Biochemist: The target is a carrier domain-containing protein from Actinomycetes: MTMNGSQQVGTDVTATMIAALAQLLNRDAATIDANSRLFEDLGIDSTGVLELLMQLEAELDVEFDAETLEPNDFETVGALAAYVAKEAAA

The starting antibody, numbered sequentially along each chain, is: VH: QVQLVQSGAEVKKPGASVKVSCKASGYHFLLYIIHWVRQAPGQGLEWMGETDHDNREATYNEKFKGKATMTRDTSTSTAYMELSSLRSEDTAVYYCTISFYFHKRMGYWGQGTLVTVSS VL: DIVMTQTPLSLSVTPGQPASISCRSSQSLVDSKGKNYLEWYLQKPGQSPKLLIYKASNRYSGVPDRFSGSGSGTGFTLKISRVEAEDVGVYYCFQNLQSPYTFGGGTKLEIK

The two are predicted to dock like this:
């Protein structure tokens, strides 16, 4: 642990998401990157998506606005991470 | 880009059945609720029912319960609506439309399928 | 069932002039968070319906800013600040608060 503690969670949403996905899917985090497609590559289902979002809300201490989610946000890990980062900054 | 492509127009006799298909592409089918909307000739829009993204039992407008059966096949990203015991008043354009699970907006519509019931 | 009543049934508008369409619901469309579950759709001649406004006042992606929605509870209005020829069609309000979801009867907009 060498990073400045005040910025660790708020500045690396993608890493947080990969860790959450690895745990949720019981899968090696090294096999997941920003270009991984959530459904086609990782095999997540709709229940898994809801659980992922709930876990991220808890870890990042945010409440996502369902009105701002769009289907494109679920295309890849990177797309969803970008959405989450935007919501966390607000 | 999400797209909905419906099966072609059908001409049926009274008493027959018809099964309209609606194939979704662009994103994973599991995030969508599929709605069916009817428009009789010269008339307004009428919501018929929906299927959940998790292949649960469909929710029907009571007016169409027993007439319509709504199903989906996640492996082919295709929704179906079957109309049974067709009568002339079932003549209409039938639209499929989807809403995203999280906000329910019907933002993407199929092109419509004309079903004509005549003797 | 929630009954949706639109007025007028039709209107004829000179290009460049404003238009206003009203929708009333038989029950409040407001949820516990203050959100109004009211949408506006346009069906152009020969086309599928297209979403214009969601949650009473939010423009859907790609909808020109000359379209605006307002209202709360049981009374809602769609306004077009300057009508263009491409706005011709039938406008429907729609509630998605309570199943069965219901459309209004439609308002036909024509250019005169």
């Amino acid at each position: 642990m060498t990073m400045n503690g005040s910025q660790q969670v708020g500045t690396d949403v993608t890493a947080t998401m990969i860790a959450a996905l690895a745990q949720l899917l019981n899968r090696d985090a090294a096999t997941i990157d920003a270009n991984s497609r959530l459904f086609e590559d990782l095999g997540i289902d709709s229940t898994g998506v809801l659980e992922l979002l709930m876990q991220l809300e808890a870890e990042l201490d945010v409440e996502f606005d369902a009105e701002t989610l769009e289907p494109n946000d679920f295309e890849t890990v990177g797309a969803l991470a970008a959405y989450v980062a935007k919501e966390a900054a607000a | 880009q999400v797209q909905l492509v419906q099966s072609g127009a059908e001409v049926k006799k009274p008493g027959a059945s018809v099964k309209v298909s609606c194939k979704a592409s662009g994103y994973h089918f599991l995030l969508y609720i599929i709605h069916w909307v009817r428009q009789a000739p010269g008339q307004g829009l009428e919501w018929m029912g929906e299927t959940d993204h998790d292949n649960r039992e469909a929710t029907y407008n009571e007016k169409f319960k027993g007439k319509a059966t709504m199903t989906r096949d996640t492996s082919t990203s295709t929704a179906y609506m079957e109309l049974s015991s067709l009568r002339s008043e079932d003549t209409a354009v039938y639209y499929c439309t989807i809403s995203f699970y999280f906000h329910k907006r019907m933002g993407y519509w199929g092109q419509g399928t004309l079903v004509t019931v005549s003797s | 069932d929630i009954v949706m009543t639109q007025t007028p049934l039709s209107l004829s508008v000179t290009p460049g002039q404003p238009a206003s369409i009203s929708c009333r619901s038989s029950q409040s469309l407001v949820d516990s968070k203050g959100k109004n579950y009211l949408e506006w759709y346009l069906q152009k001649p020969g086309q599928s319906p297209k979403l214009l406004i969601y949650k009473a006042s939010n423009r859907y992606s790609g909808v020109p800013d000359r379209f605006s929605g307002s209202g709360s509870g049981t009374g809602f209005t769609l306004k077009i600040s300057r009508v263009e020829a491409e706005d011709v069609g039938v406008y429907y309000c729609f509630q998605n608060l309570q199943s069965p979801y219901t459309f209004g009867g439609g308002t036909k907009l024509e250019i005169k």

Structural biologist: All structures and outcomes here are computed predictions, not experimental measurements.

Biochemist: What happens with heavy-chain H28N and light-chain K55W?

Structural biologist: The variant is more likely to bind, by the model, and becomes the working design. Heavy-chain N28 only grazes target F39, where histidine packed. Light-chain W55 still rests against target E67 but cannot form lysine's salt bridge. Heavy-chain R105 loses its bridge there too, while light-chain K35 gains one and light-chain Y37 adds a hydrogen bond. These new partners may compensate, though light-chain D31 brings a like charge nearby.

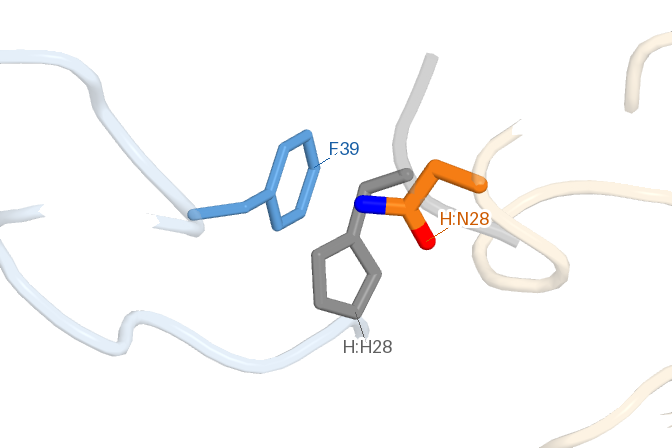
Heavy-chain H28N beside target F39, with the old side chain gray, the new orange and target residues blue. Here and below, any dashes link polar atoms that lie close in one sampled model; the text follows the consensus of the predictions, so the two can differ.

Biochemist: And heavy-chain F100M with light-chain D31G?

Structural biologist: Binding is predicted to be less likely, and no reliable pose emerges. Glycine removes the negative charge near target E67, but flexible methionine replaces a CDR-H3 ring lying against target L69, E70, P71 and F74. Losing that flat surface may outweigh any relief.

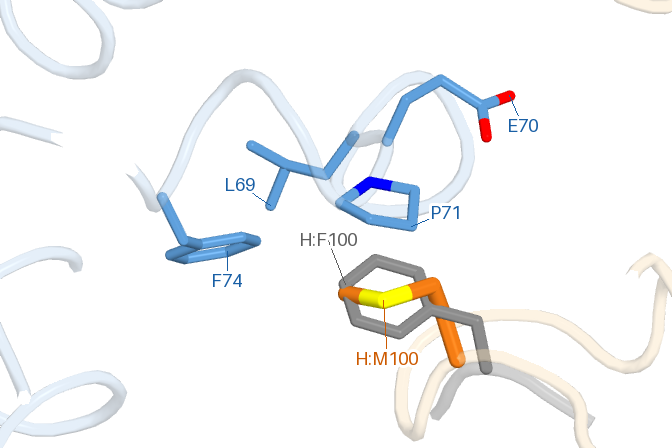
Heavy-chain F100M with target L69, E70, P71 and F74.

Biochemist: What about heavy-chain F100Y with light-chain Y37S?

Structural biologist: The model finds this far less likely to bind and cannot place it confidently. Tyrosine adds a hydroxyl at a largely nonpolar patch, and serine is probably too short for light-chain Y37's hydrogen bond to target E67. Either could matter.

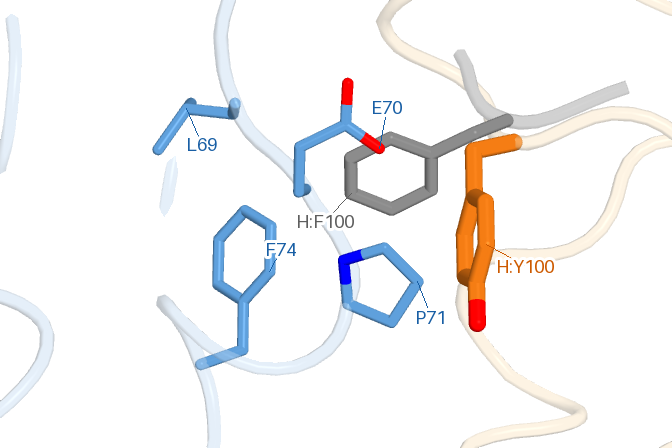
Heavy-chain F100Y against target L69, E70, P71 and F74.

Biochemist: Heavy-chain Y32I and R105S?

Structural biologist: Predicted binding becomes much less likely, with the pose uncertain. The swaps remove a ring touching target P71 and the charge paired with target E70.

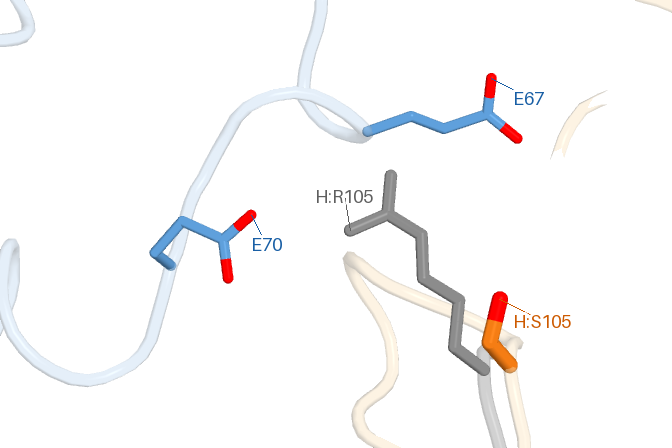
Heavy-chain R105S near target E67 and E70, overlaid on the working design's pose.

Biochemist: How do heavy-chain L30R, Y32F and H53P fare with light-chain N96S?

Structural biologist: They are far less likely to bind, by the model. Previously, heavy-chain L30 touched target F39, heavy-chain Y32 touched target P71, and heavy-chain H53 hydrogen-bonded to target S46; light-chain N96 had no consistent contact. Without a dependable new pose, no culprit stands out.

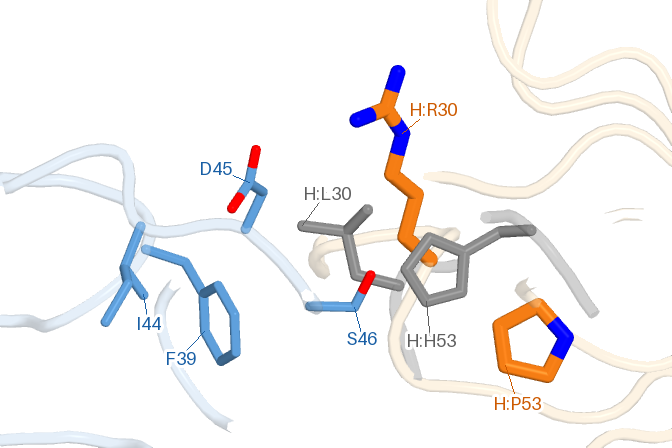
Heavy-chain L30R and H53P near target F39, I44, D45 and S46.

Biochemist: What do heavy-chain N28V and H103V do?

Structural biologist: The predicted chance of binding drops sharply, and the placement is unclear. Heavy-chain N28 hardly met the target, but heavy-chain H103 hydrogen-bonded to target E70, which valine's side chain cannot do.

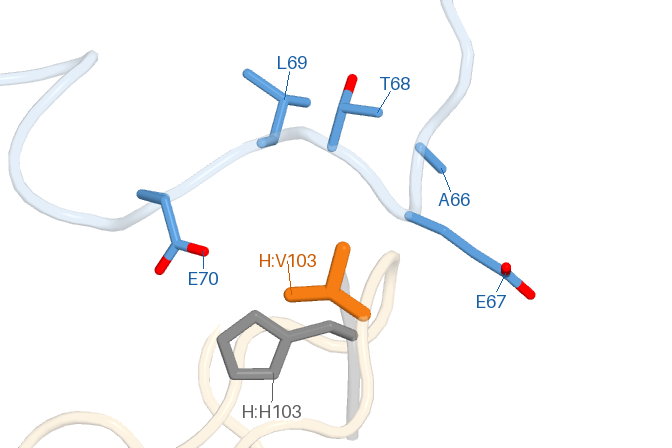
Heavy-chain H103V beside target residues A66 through E70.

Biochemist: And heavy-chain F100W with H103F?

Structural biologist: Binding is much less likely in the model, with no trustworthy pose. Tryptophan may crowd the patch around target L69 and F74, while phenylalanine cannot supply histidine's hydrogen bond to target E70.

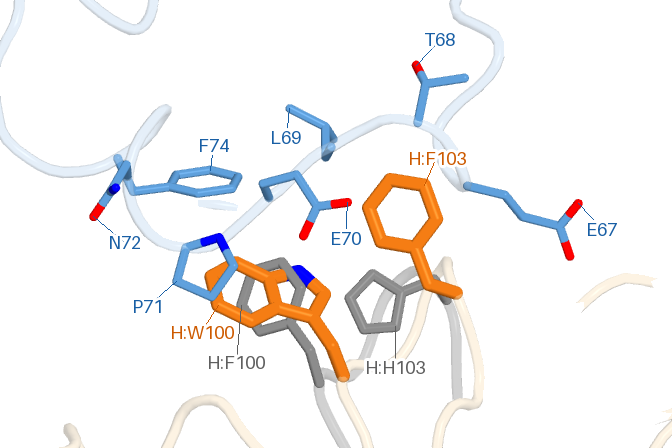
Heavy-chain F100W and H103F near target L69, E70 and F74, overlaid on the working design's pose.

Biochemist: Heavy-chain H53Y, F100M and R105G, plus light-chain Y37G?

Structural biologist: The model rates it far less likely to bind and settles on no pose. The swaps disturb the hydrogen bonds to target S46 and E67, the ring against target F74 and the bridge to target E70 all at once.

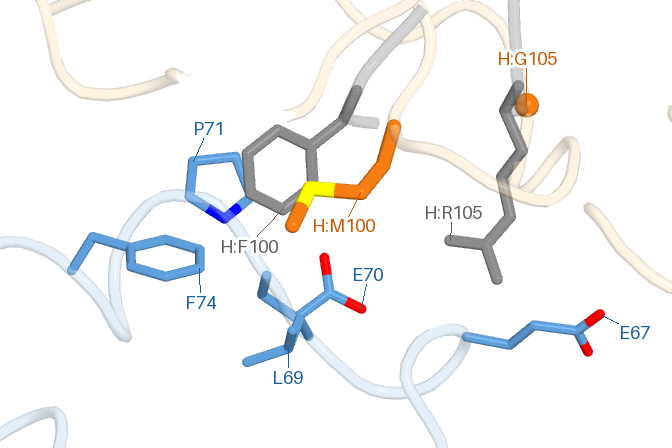
Heavy-chain F100M and R105G with target E67, L69, E70, P71 and F74.

Biochemist: What about heavy-chain N28S and L30R?

Structural biologist: It is about as likely to bind, by the model, so the working design stays. Serine skims target F39 as asparagine did. Arginine gives up leucine's packing there and just brushes target D45, while heavy-chain Y101 gains contact with target L50, perhaps balancing the loss.

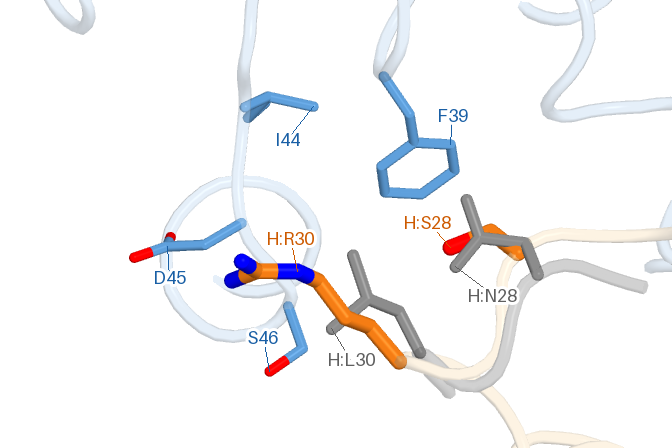
Heavy-chain N28S and L30R near target F39, I44, D45 and S46.

Biochemist: And heavy-chain L30R, H53P and N55G with light-chain W55L?

Structural biologist: This is far more likely to bind, by the model, and all four swaps carry forward. Heavy-chain R30 takes over packing against target F39, and light-chain L55 does so at target E67. Heavy-chain P53 keeps contact with target S46 but loses histidine's hydrogen bond; neighboring heavy-chain D54 now bonds to that serine's backbone, despite approaching target D45's like charge. Heavy-chain position 55 stays clear of the target, and heavy-chain H103 and R105 release target E70.

Rigid proline and flexible glycine may reshape CDR-H2 to position the aspartate. Yet heavy-chain L30R and H53P also appeared in a much poorer variant, so context seems important.

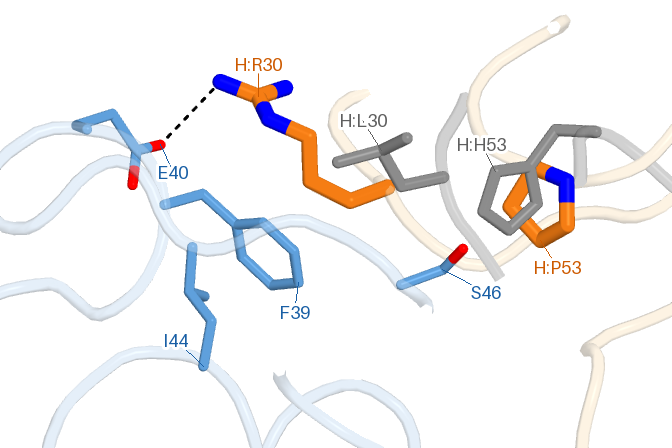
Heavy-chain L30R and H53P with target F39, E40, I44 and S46.

Biochemist: What follows from heavy-chain R30A and P53H?

Structural biologist: Binding becomes far less likely in the prediction. Alanine loses target F39 and only grazes target S46. Histidine still touches that serine, but heavy-chain D54 loses its packing and backbone bond there. This fits the loop-shape idea without isolating proline.

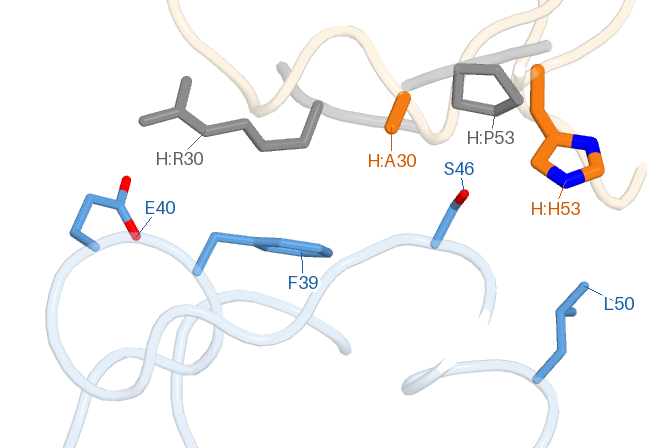
Heavy-chain R30A and P53H near target F39, E40, S46 and L50.

Biochemist: Heavy-chain L31I with R105N?

Structural biologist: The model makes binding much less likely and offers no firm pose. Isoleucine branches closer to the backbone and may fit poorly where leucine met target F39, S46 and F74. Neutral asparagine cannot keep arginine's salt bridge, now with target E67.

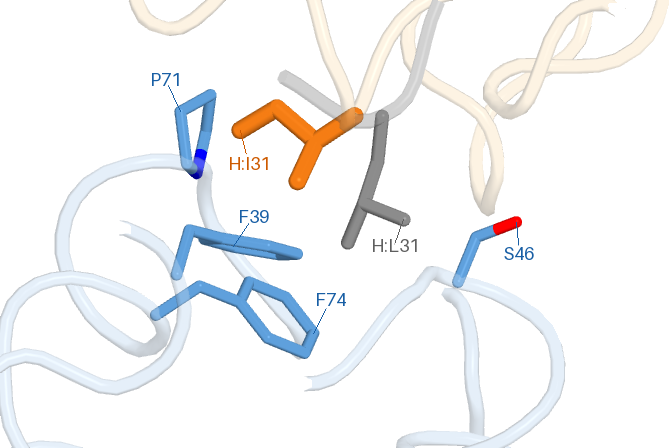
Heavy-chain L31I with target F39, S46, P71 and F74.

Biochemist: How about heavy-chain F102L and H103N?

Structural biologist: Together they are far less likely to bind, by the model. Phenylalanine spanned target L50, L53, A66, L69 and F74; leucine reaches only the last, suggesting it underfills this hydrophobic surface. Asparagine makes only faint contacts, losing histidine's bond to the target L69 backbone.

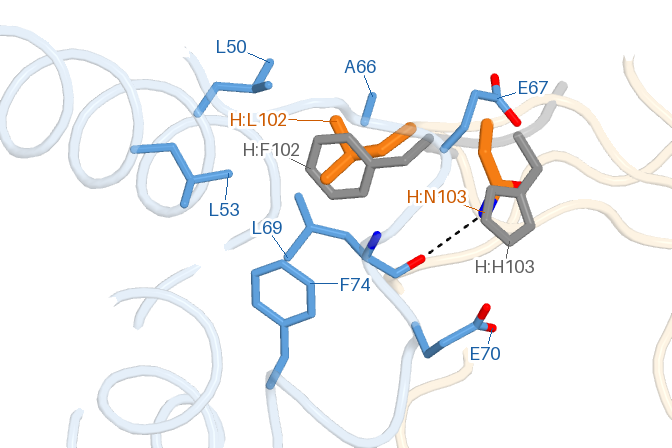
Heavy-chain F102L and H103N with target L50, L53, A66, E67, L69, E70 and F74.

Biochemist: And heavy-chain F29I with D52N?

Structural biologist: The predicted likelihood of binding falls steeply. Neither position steadily touches the target, before or after, so direct contacts don't explain it. Heavy-chain L31 and D54 lose packing on target S46, and heavy-chain R56 loses its bridge to target D45, suggesting disturbed loop support.

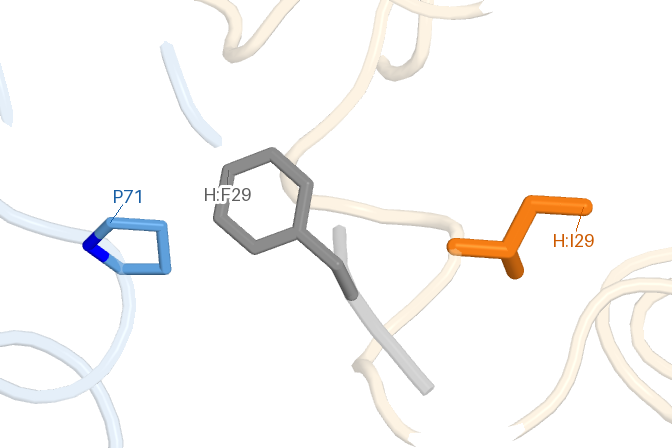
Heavy-chain F29I shown with target P71.

Biochemist: Heavy-chain R30T, R56K and F102S, with light-chain K35A?

Structural biologist: By the model, binding is far less likely, with no convincing pose. Serine replaces the broadly packed ring, threonine shortens the side chain at target F39, and alanine removes the charge facing target D65. Lysine keeps the charge facing target D45, with less reach.

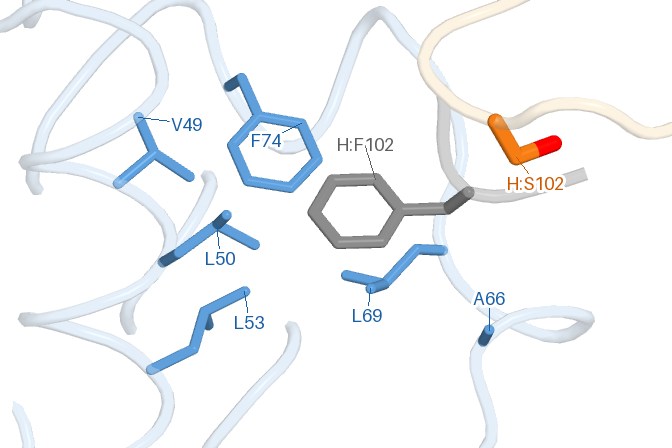
Heavy-chain F102S near target V49, L50, L53, A66, L69 and F74, overlaid on the working design's pose.

Biochemist: What about heavy-chain A58T and Y101M?

Structural biologist: The variant is more likely to bind, by the model, and both swaps are kept. Heavy-chain position 58 makes no lasting contact either way. Methionine touches target S46 as well as tyrosine's partner, target L50, perhaps because it bends along the helix. Heavy-chain D54 adds a bond to the target T47 backbone, and heavy-chain F102 reaches target V49.

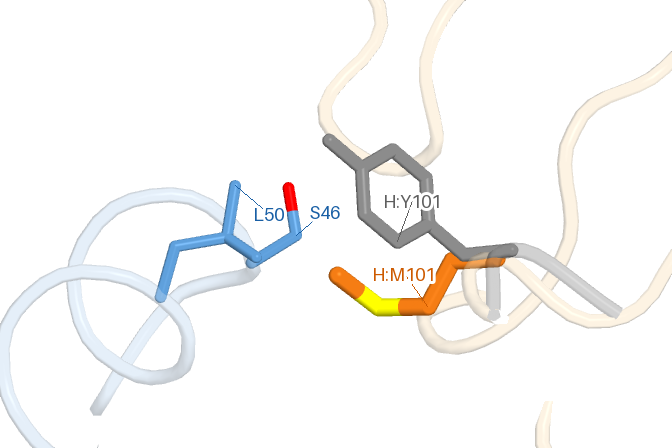
Heavy-chain Y101M against target S46 and L50.

Biochemist: Which design comes out best?

Structural biologist: That one, with a confidently predicted interface and a far greater modelled likelihood of binding than the start: VH: QVQLVQSGAEVKKPGASVKVSCKASGYNFRLYIIHWVRQAPGQGLEWMGETDPDGRETTYNEKFKGKATMTRDTSTSTAYMELSSLRSEDTAVYYCTISFMFHKRMGYWGQGTLVTVSS VL: DIVMTQTPLSLSVTPGQPASISCRSSQSLVDSKGKNYLEWYLQKPGQSPKLLIYLASNRYSGVPDRFSGSGSGTGFTLKISRVEAEDVGVYYCFQNLQSPYTFGGGTKLEIK

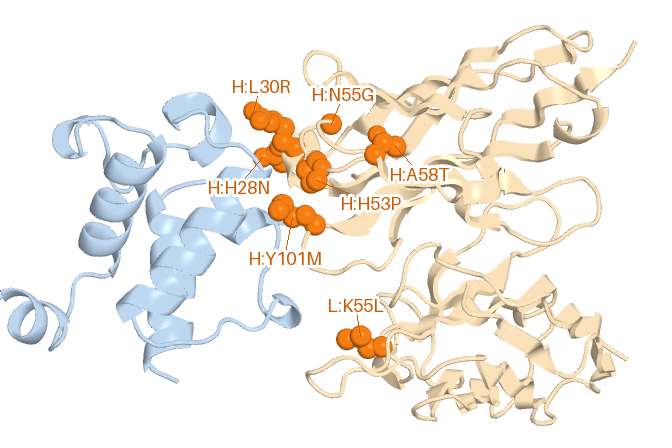
The final complex, with the target pale blue, the antibody pale orange and changed side chains as orange spheres.

Biochemist: So what does this target want?

Structural biologist: The predictions favor a hydrophobic center: heavy-chain F100 and F102 covering target V49, L50, L53, L69, P71 and F74, flanked by heavy-chain L31 and M101, with heavy-chain R30 against target F39. They favor hydrogen bonds to the target backbone, from heavy-chain D54 at S46 and T47 and from heavy-chain H103 at A66 and L69. Heavy-chain P53 and G55 may shape the aspartate's loop. The acidic rim suits positive charges: heavy-chain R56 and R105 meet target D45 and E67, and light-chain K33 and K35 meet target E63 and D65.

The predictions argue against replacing either central phenylalanine, heavy-chain H103 or R105, or disturbing heavy-chain F29 and D52. Since swaps always came in groups, each position's own contribution remains an inference.